Side-chain changes in a minibinder designed against GrpE

The target was GrpE from an archaeon of the DPANN group, a member of the family of nucleotide exchange factors for the chaperone DnaK. The site was a largely helical surface of hydrophobic side chains bordered by charged ones.

Target sequence: MTCNCEKKEDNQENCMCEEKHEYLDDLKRLQAEFENFIKRSEKEKKYYIEYGVCEFMGKLVDLFDDLDRAMKIVRETGSGEMVQGLEMVYNNFKEILEKEGVKEIVANGCLLDPNLHEVLEVIEGKENYIIEELQKGYMFKDRLLRTAKVRVGKGENNEL

Starting binder, 87 residues: NEEKREIVRELERILRMAERIRAGLRDVLAVFNFLIAALESKDDPSDDDKRRLRALERVIRYIERLLREINRLMEEIEDEIEEIENN

Backbone model:
């Protein structure tokens, strides 16, 4: 049906023109809805990928904790050959994690940030400052893999 | 589709990381087992030799546990890849 812009005695031309504008508005609305769907779909896709990868990366970081503990034992009690051998693997593991975007959360000497740190104990020290790191925390790119576990200062006159 | 392929590529990258770490742990384990054998073959071990043997035994147990855990993780990743590719 073509829009006839020639005037008639009734308001049929105005009705036809209003219908055309209504269709154009509907097309613009549909295009906007499609664009919003695309944006939402891409955001959900990115989240799904990052969530799945983040879980397995977290398990790798947990293995790094165990290797770090073994490294401490070897440095305290082992021979130079034991230290050199295990240290090479430890450094390689650390480098692999860093290259893939795993970064250690800075804790010692920092002001407590509940988004990055988890308080296990409150002890003597400057209020709300991290006094001791008990377990390292990590970020993977822009996502939290695990908080740093810390002891925080209670400040003056706090009682436990 | 493209989403599934991207997930698989990322999982394969993690799998390769785990494989490299596992290879390094196996190399260290082999060296430490050799050192244990050398220490155990001594006729008159010193107190230092005995301390080193105990430290080696503790560290070997840690490494063996790490190897079991990384093997399990690699299997979980392989299973996830297969599940994605079959759906």
């Amino acid at each position: 049906m073509t829009c006839n812009c020639e005037k008639k005695e009734d308001n049929q031309e105005n009705c036809m023109c209003e219908e055309k504008h209504e269709y154009l508005d509907d097309l613009k609305r549909l295009q906007a809805e499609f664009e919003n769907f695309i944006k939402r779909s891409e955001k959900e896709k990115k989240y799904y990928i990052e969530y799945g990868v983040c879980e397995f990366m977290g398990k790798l970081v947990d293995l790094f904790d165990d290797l770090d503990r073994a490294m401490k034992i070897v440095r305290e009690t082992g021979s130079g050959e034991m230290v050199q051998g295990l240290e090479m693997v430890y450094n390689n593991f650390k480098e692999i994690l860093e290259k893939e975007g795993v970064k250690e959360i800075v804790a010692n000497g920092c002001l407590l940030d509940p988004n990055l740190h988890e308080v296990l104990e409150v002890i003597e020290g400057k209020e709300n400052y991290i006094i001791e790191e008990l377990q390292k925390g990590y970020m993977f790119k822009d996502r939290l893999l695990r908080t740093a576990k810390v002891r925080v200062g209670k400040g003056e006159n706090n009682e436990l | 589709n493209e989403e599934k392929r991207e997930i698989v590529r990322e999982l394969e990258r993690i799998l390769r990381m785990a494989e490299r770490i596992r290879a390094g742990l196996r190399d260290v384990l082999a060296v430490f087992n050799f050192l244990i054998a050398a220490l155990e073959s001594k006729d008159d071990p010193s107190d230092d030799d005995k301390r080193r043997l105990r430290a080696l035994e503790r560290v070997i147990r840690y490494i063996e546990r790490l190897l079991r855990e990384i093997n399990r993780l690699m299997e979980e990743i392989e299973d996830e890849i297969e599940e994605i590719e079959n759906n």

The binder's first helix ran from target Lys45 and Ile49 past Ile96 to Met82, and its second returned past target Val74 and Leu63 to Phe56. All structures and outcomes here were predicted by computation, and binding was never measured. Each candidate was made from, and compared with, the best design so far, called the template.

The first candidate changed alanine 18 to arginine in the first helix, where the alanine had grazed target Leu60. It underperformed in silico and was set aside. No reliable binding arrangement emerged, possibly because a long, charged side chain suited this hydrophobic neighbourhood poorly.

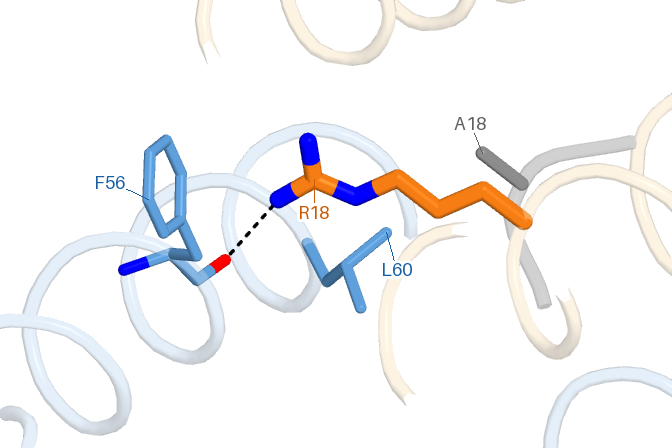
Binder alanine 18 to arginine near target Phe56 and Leu60, with the old side chain gray, the new one orange and target residues blue. Each close-up shows one of several predicted models, with close polar atoms joined by dashes; the description keeps to bonds found in a majority of the models.

The next combined valine 28 to lysine, leucine 56 to valine and glutamate 69 to methionine. Val28 had rested on target Leu86 and Val89, Leu56 on target Met82, and Glu69 on target Leu63, near the similarly charged Asp66. The combination came out behind in the prediction and was dropped. Its placement was uncertain; a lysine amid hydrophobic residues was a plausible cause, though not an isolated one.

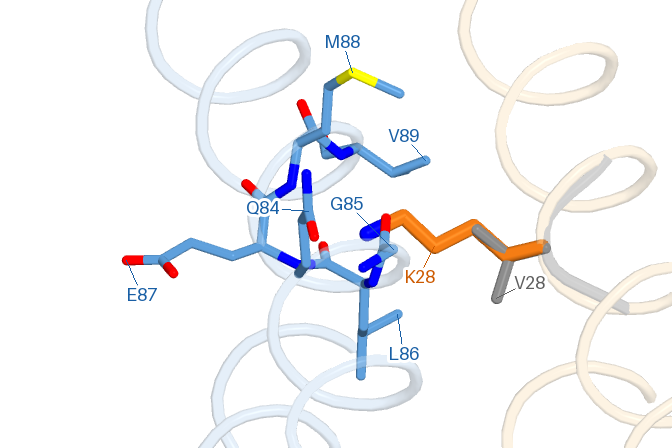
Valine 28 to lysine, overlaid on the template's pose, near target Gly85, Leu86 and Val89.

Phenylalanine 32 to tryptophan altered a first-helix residue that lay against target Met82. This candidate outperformed the template by a wide margin in silico and replaced it. Trp32 kept that contact and also reached target Val74 and Leu86, although binder Val28 parted from target Val89. The larger indole ring probably filled the hydrophobic space between two target helices more completely.

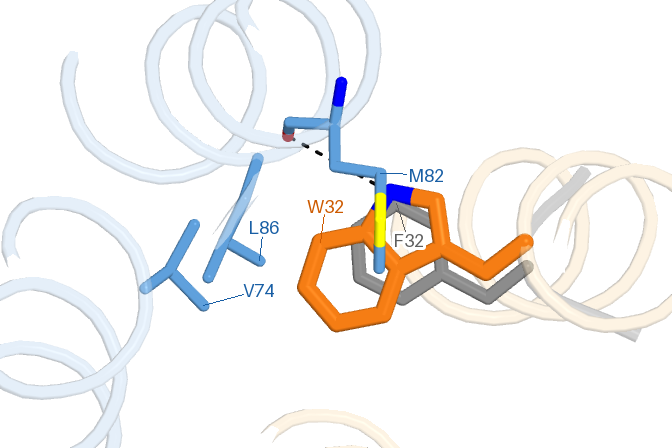
Phenylalanine 32 to tryptophan among target Val74, Met82 and Leu86.

In the second helix, leucine 73 to methionine replaced a side chain touching target Lys59 and Leu60. The change was expected to hurt, so leucine stayed. Met73 additionally reached target Phe56, but binder Glu80 lost Phe56, and binder Met17 lost target Leu60 and Leu97. The longer chain seemed to gain its contact at the expense of packing elsewhere.

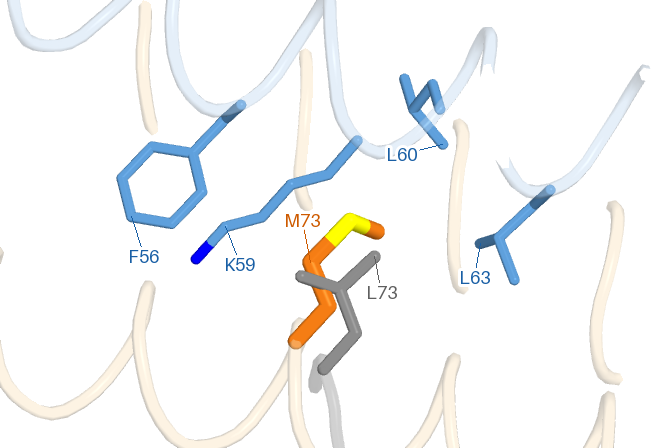
Leucine 73 to methionine beside target Phe56, Lys59, Leu60 and Leu63.

Arginine 20 to tyrosine, leucine 25 to asparagine and isoleucine 63 to threonine came together. Arg20 had leaned on target Ile96 and Leu25 on target Val89, while Ile63 skimmed target Leu67, Ala70 and Leu86. The candidate fell far behind in the prediction and was discarded. It had no dependable placement, perhaps because two hydrophobic residues became polar, although the tyrosine could also have contributed.

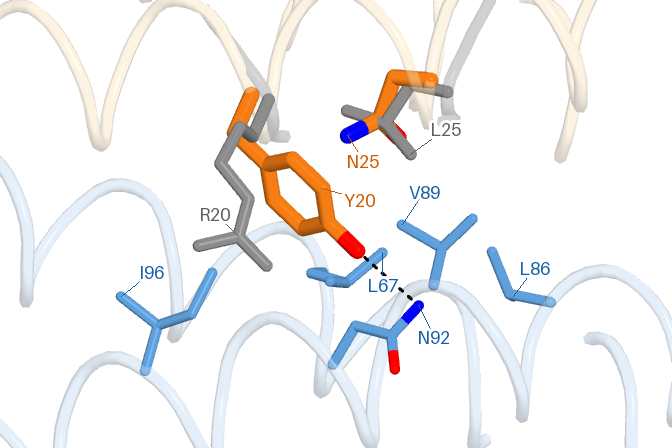
Arginine 20 to tyrosine and leucine 25 to asparagine near target Leu86, Val89 and Ile96.

Leucine 25 to phenylalanine, made alone, altered the same contact with target Val89. It was expected to hurt greatly, and the template stood. The complex could not be modelled with confidence; the rigid ring may have been too bulky for a space that accommodated leucine.

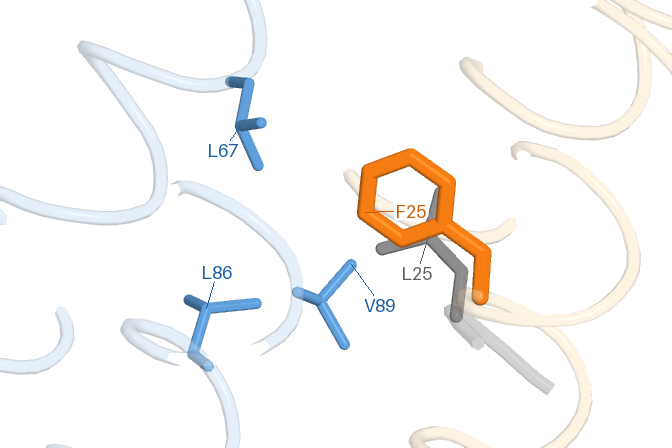
Leucine 25 to phenylalanine near target Leu67, Leu86 and Val89.

Leucine 73 to serine shortened the residue lying against target Lys59 and Leu60. This candidate underperformed severely in silico and was not kept. No convincing complex formed, presumably because a small polar group could not replace the hydrophobic packing. Together with the methionine result, this suggested that both leucine's shape and its nonpolar character mattered.

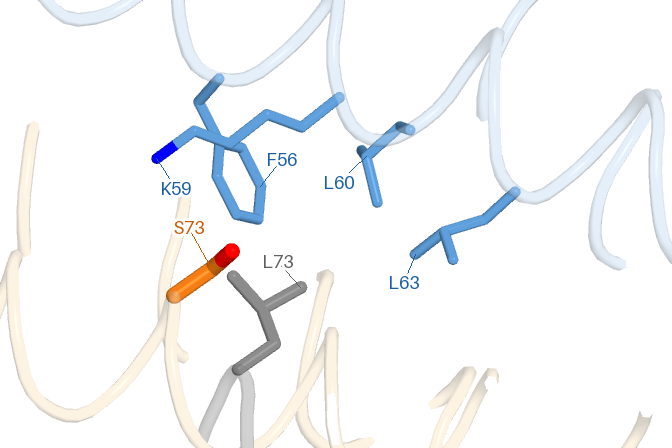
Leucine 73 to serine beside target Phe56, Lys59, Leu60 and Leu63.

Tryptophan 32 to methionine exchanged the ring touching target Val74, Met82 and Leu86 for a flexible chain. The prediction put it far behind, and tryptophan remained. The binder's position became uncertain, suggesting that this patch called for a broad aromatic surface as well as hydrophobicity.

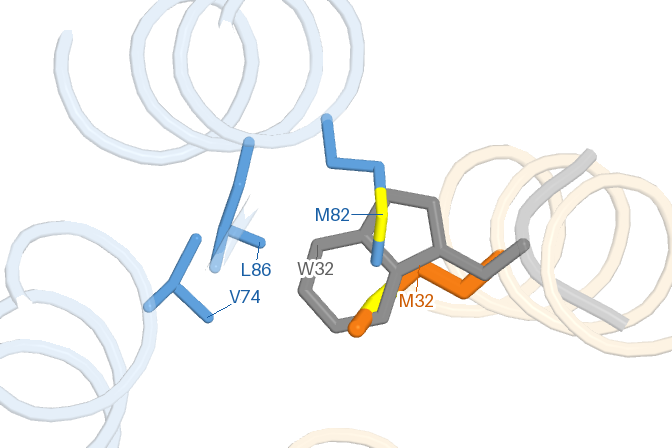
Tryptophan 32 to methionine among target Val74, Met82 and Leu86.

Glycine 24 to isoleucine added a side chain where the first helix had only brushed target Val89. It underperformed heavily in silico and was rejected. No trustworthy arrangement was found. Isoleucine branches immediately beside the backbone, which may have crowded this close approach between helices.

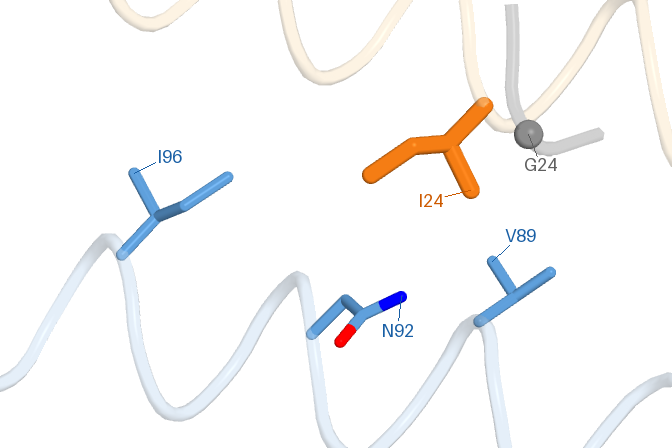
Glycine 24 to isoleucine near target Val89, Asn92 and Ile96.

Glutamate 10 to aspartate shortened an acidic first-helix residue resting on target Val53. The change was expected to hurt and was not retained. Asp10 still touched that valine, so the contacts did not explain the result; aspartate's lower helix propensity was one possibility.

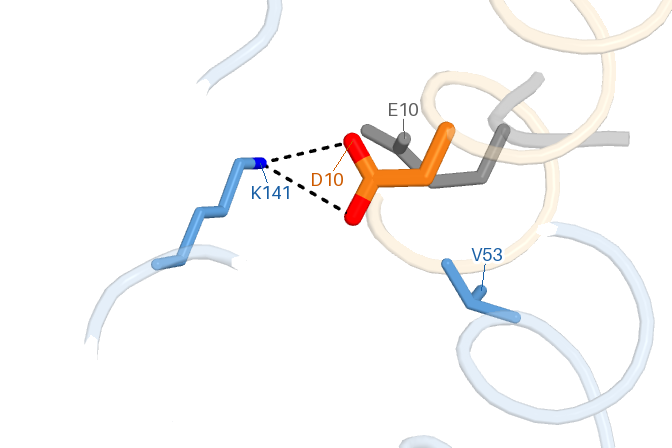
Glutamate 10 to aspartate near target Val53 and Lys141.

Glutamate 69 to glycine removed a second-helix side chain that lay on target Leu63. The candidate came out ahead in the prediction and became the template. Gly69 hardly met that leucine, but binder Leu66 now reached it, and binder Tyr62 reached target Ile73. Meanwhile, binder Glu10 left target Val53 and lay near the similarly charged Glu100, and binder Met17 lost target Leu60 and Leu97. Removing an acid from a hydrophobic edge may have let the second helix settle, though these mixed shifts left the reason unclear.

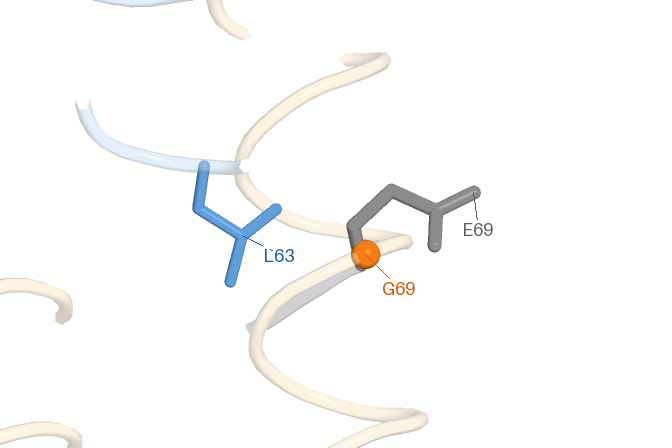
Glutamate 69 to glycine beside target Leu63.

Glutamate 6 to leucine, methionine 17 to alanine and alanine 18 to valine were combined in the first helix. Glu6 had formed a salt bridge with target Lys45 and touched Ile49, Met17 had met target Ile96 and Glu100, and Ala18 had no consistent partner. The set outperformed the template in silico, and all three changes were carried forward. Leu6 kept target Ile49, Ala17 kept target Ile96, and Val18 grazed target Leu60. Binder Ile14 and Ile21 gained target Val53 and Ile96, respectively, while binder Ile70 lost target Leu63. Closer seating of the first helix was a possible explanation, but no single change could be credited.

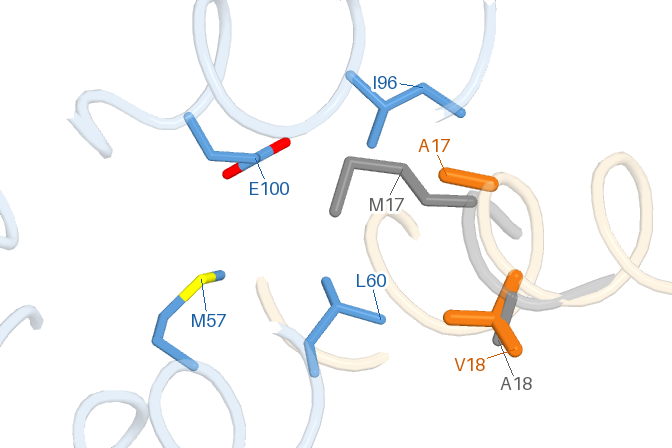
Methionine 17 to alanine and alanine 18 to valine near target Met57, Leu60, Ile96 and Glu100.

Another candidate joined leucine 6 to tyrosine, alanine 17 to tryptophan and valine 28 to serine. Leu6 had touched target Ile49, Ala17 target Ile96, and Val28 target Gly85 and Leu86. It trailed far behind in the prediction and was abandoned. Tyr6 added target Lys45 and Trp17 added target Glu100, but Ser28 made only glancing contact, and binder Trp32 lost target Val74. Loosening around Trp32 may have outweighed the gains, whether the serine or the new rings caused it.

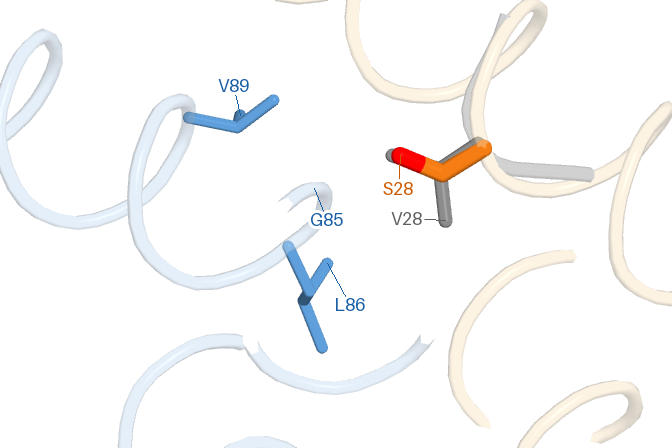
Valine 28 to serine near target Gly85, Leu86 and Val89.

Leucine 11 to asparagine altered a first-helix residue seated on target Val53 and Phe56. It underperformed in silico, leaving the template in place. Asn11 scarcely reached either partner, consistent with a polar amide covering a hydrophobic surface poorly.

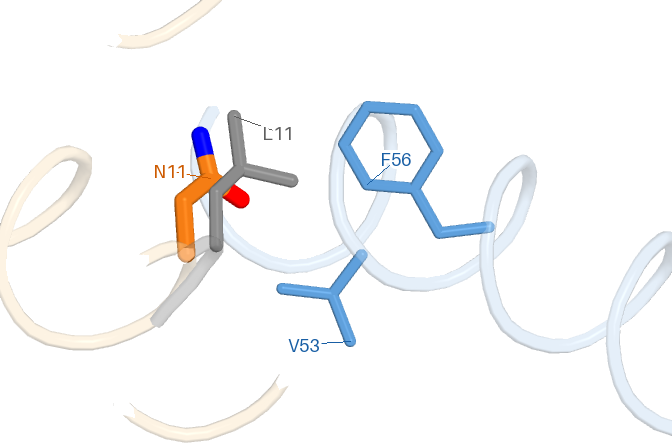
Leucine 11 to asparagine beside target Val53 and Phe56.

Glycine 24 to leucine again enlarged the position that brushed target Val89. The prediction came out about level, and glycine was kept. Leu24 rested against target Val89 and Asn92 without evident benefit. Leucine branches farther from the backbone than isoleucine and suits helices better, which might explain why it was tolerated.

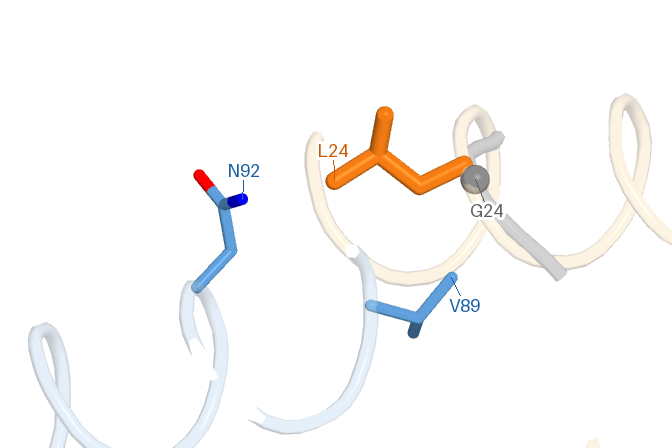
Glycine 24 to leucine beside target Val89 and Asn92.

Leucine 66 to methionine changed a second-helix residue touching target Leu63 and Leu67. It was expected to make little difference and was not adopted. Met66 kept target Leu67 and traded Leu63 for Asp66, while binder Tyr62 gained packing against target Arg69. Either hydrophobic chain apparently served here.

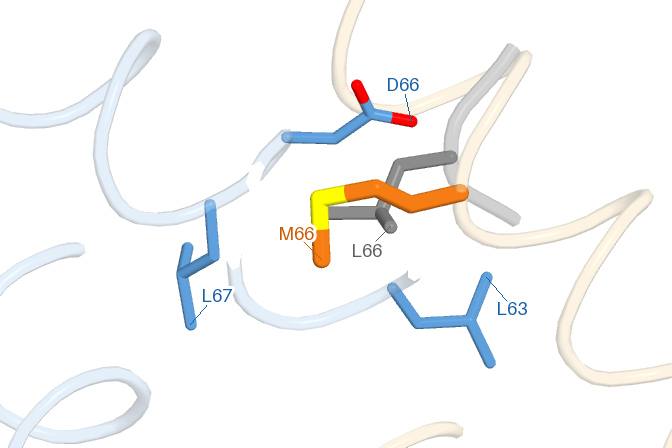
Leucine 66 to methionine near target Leu63, Asp66 and Leu67.

The best design overall carried glutamate 6 to leucine, methionine 17 to alanine, alanine 18 to valine, phenylalanine 32 to tryptophan and glutamate 69 to glycine. It far outperformed the starting binder in silico, with a confidently predicted interface.

Final sequence: NEEKRLIVRELERILRAVERIRAGLRDVLAVWNFLIAALESKDDPSDDDKRRLRALERVIRYIERLLRGINRLMEEIEDEIEEIENN

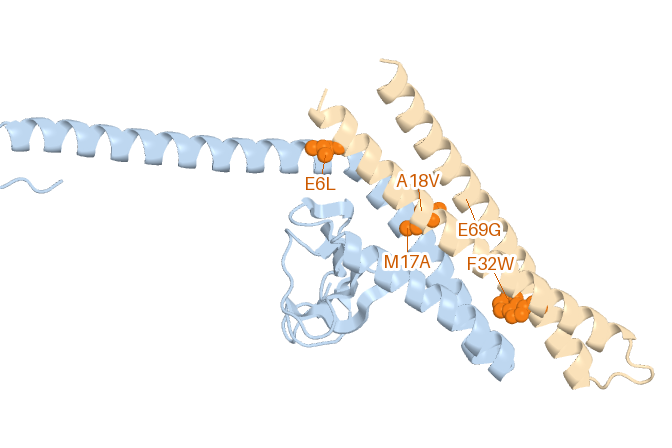
The final complex, with the target pale blue, the binder pale orange and side chains differing from the start as orange spheres.

The predictions favoured a continuous hydrophobic face across both binder helices. The clearest preference was for tryptophan at position 32, spanning target Val74, Met82 and Leu86. Leucine was preferred at position 73 against target Lys59, Leu60 and Leu63, at 25 against target Val89, and at 11 against target Val53 and Phe56, while position 66 accepted leucine or methionine. Glycine was favoured over glutamate at 69, whereas support for binder Leu6, Ala17, Val18 and Val28 came only from combined changes. Salt bridges from binder Arg13 to target Glu100 and from binder Glu76 to target Lys59 bordered the face but were not tested.

The predictions disfavoured polar or charged replacements within that face, phenylalanine at binder position 25, isoleucine at 24, methionine at 32 or 73, and aspartate at 10. Added contacts were no guarantee of a better prediction, and the fit of each side chain appeared to matter more than its bulk.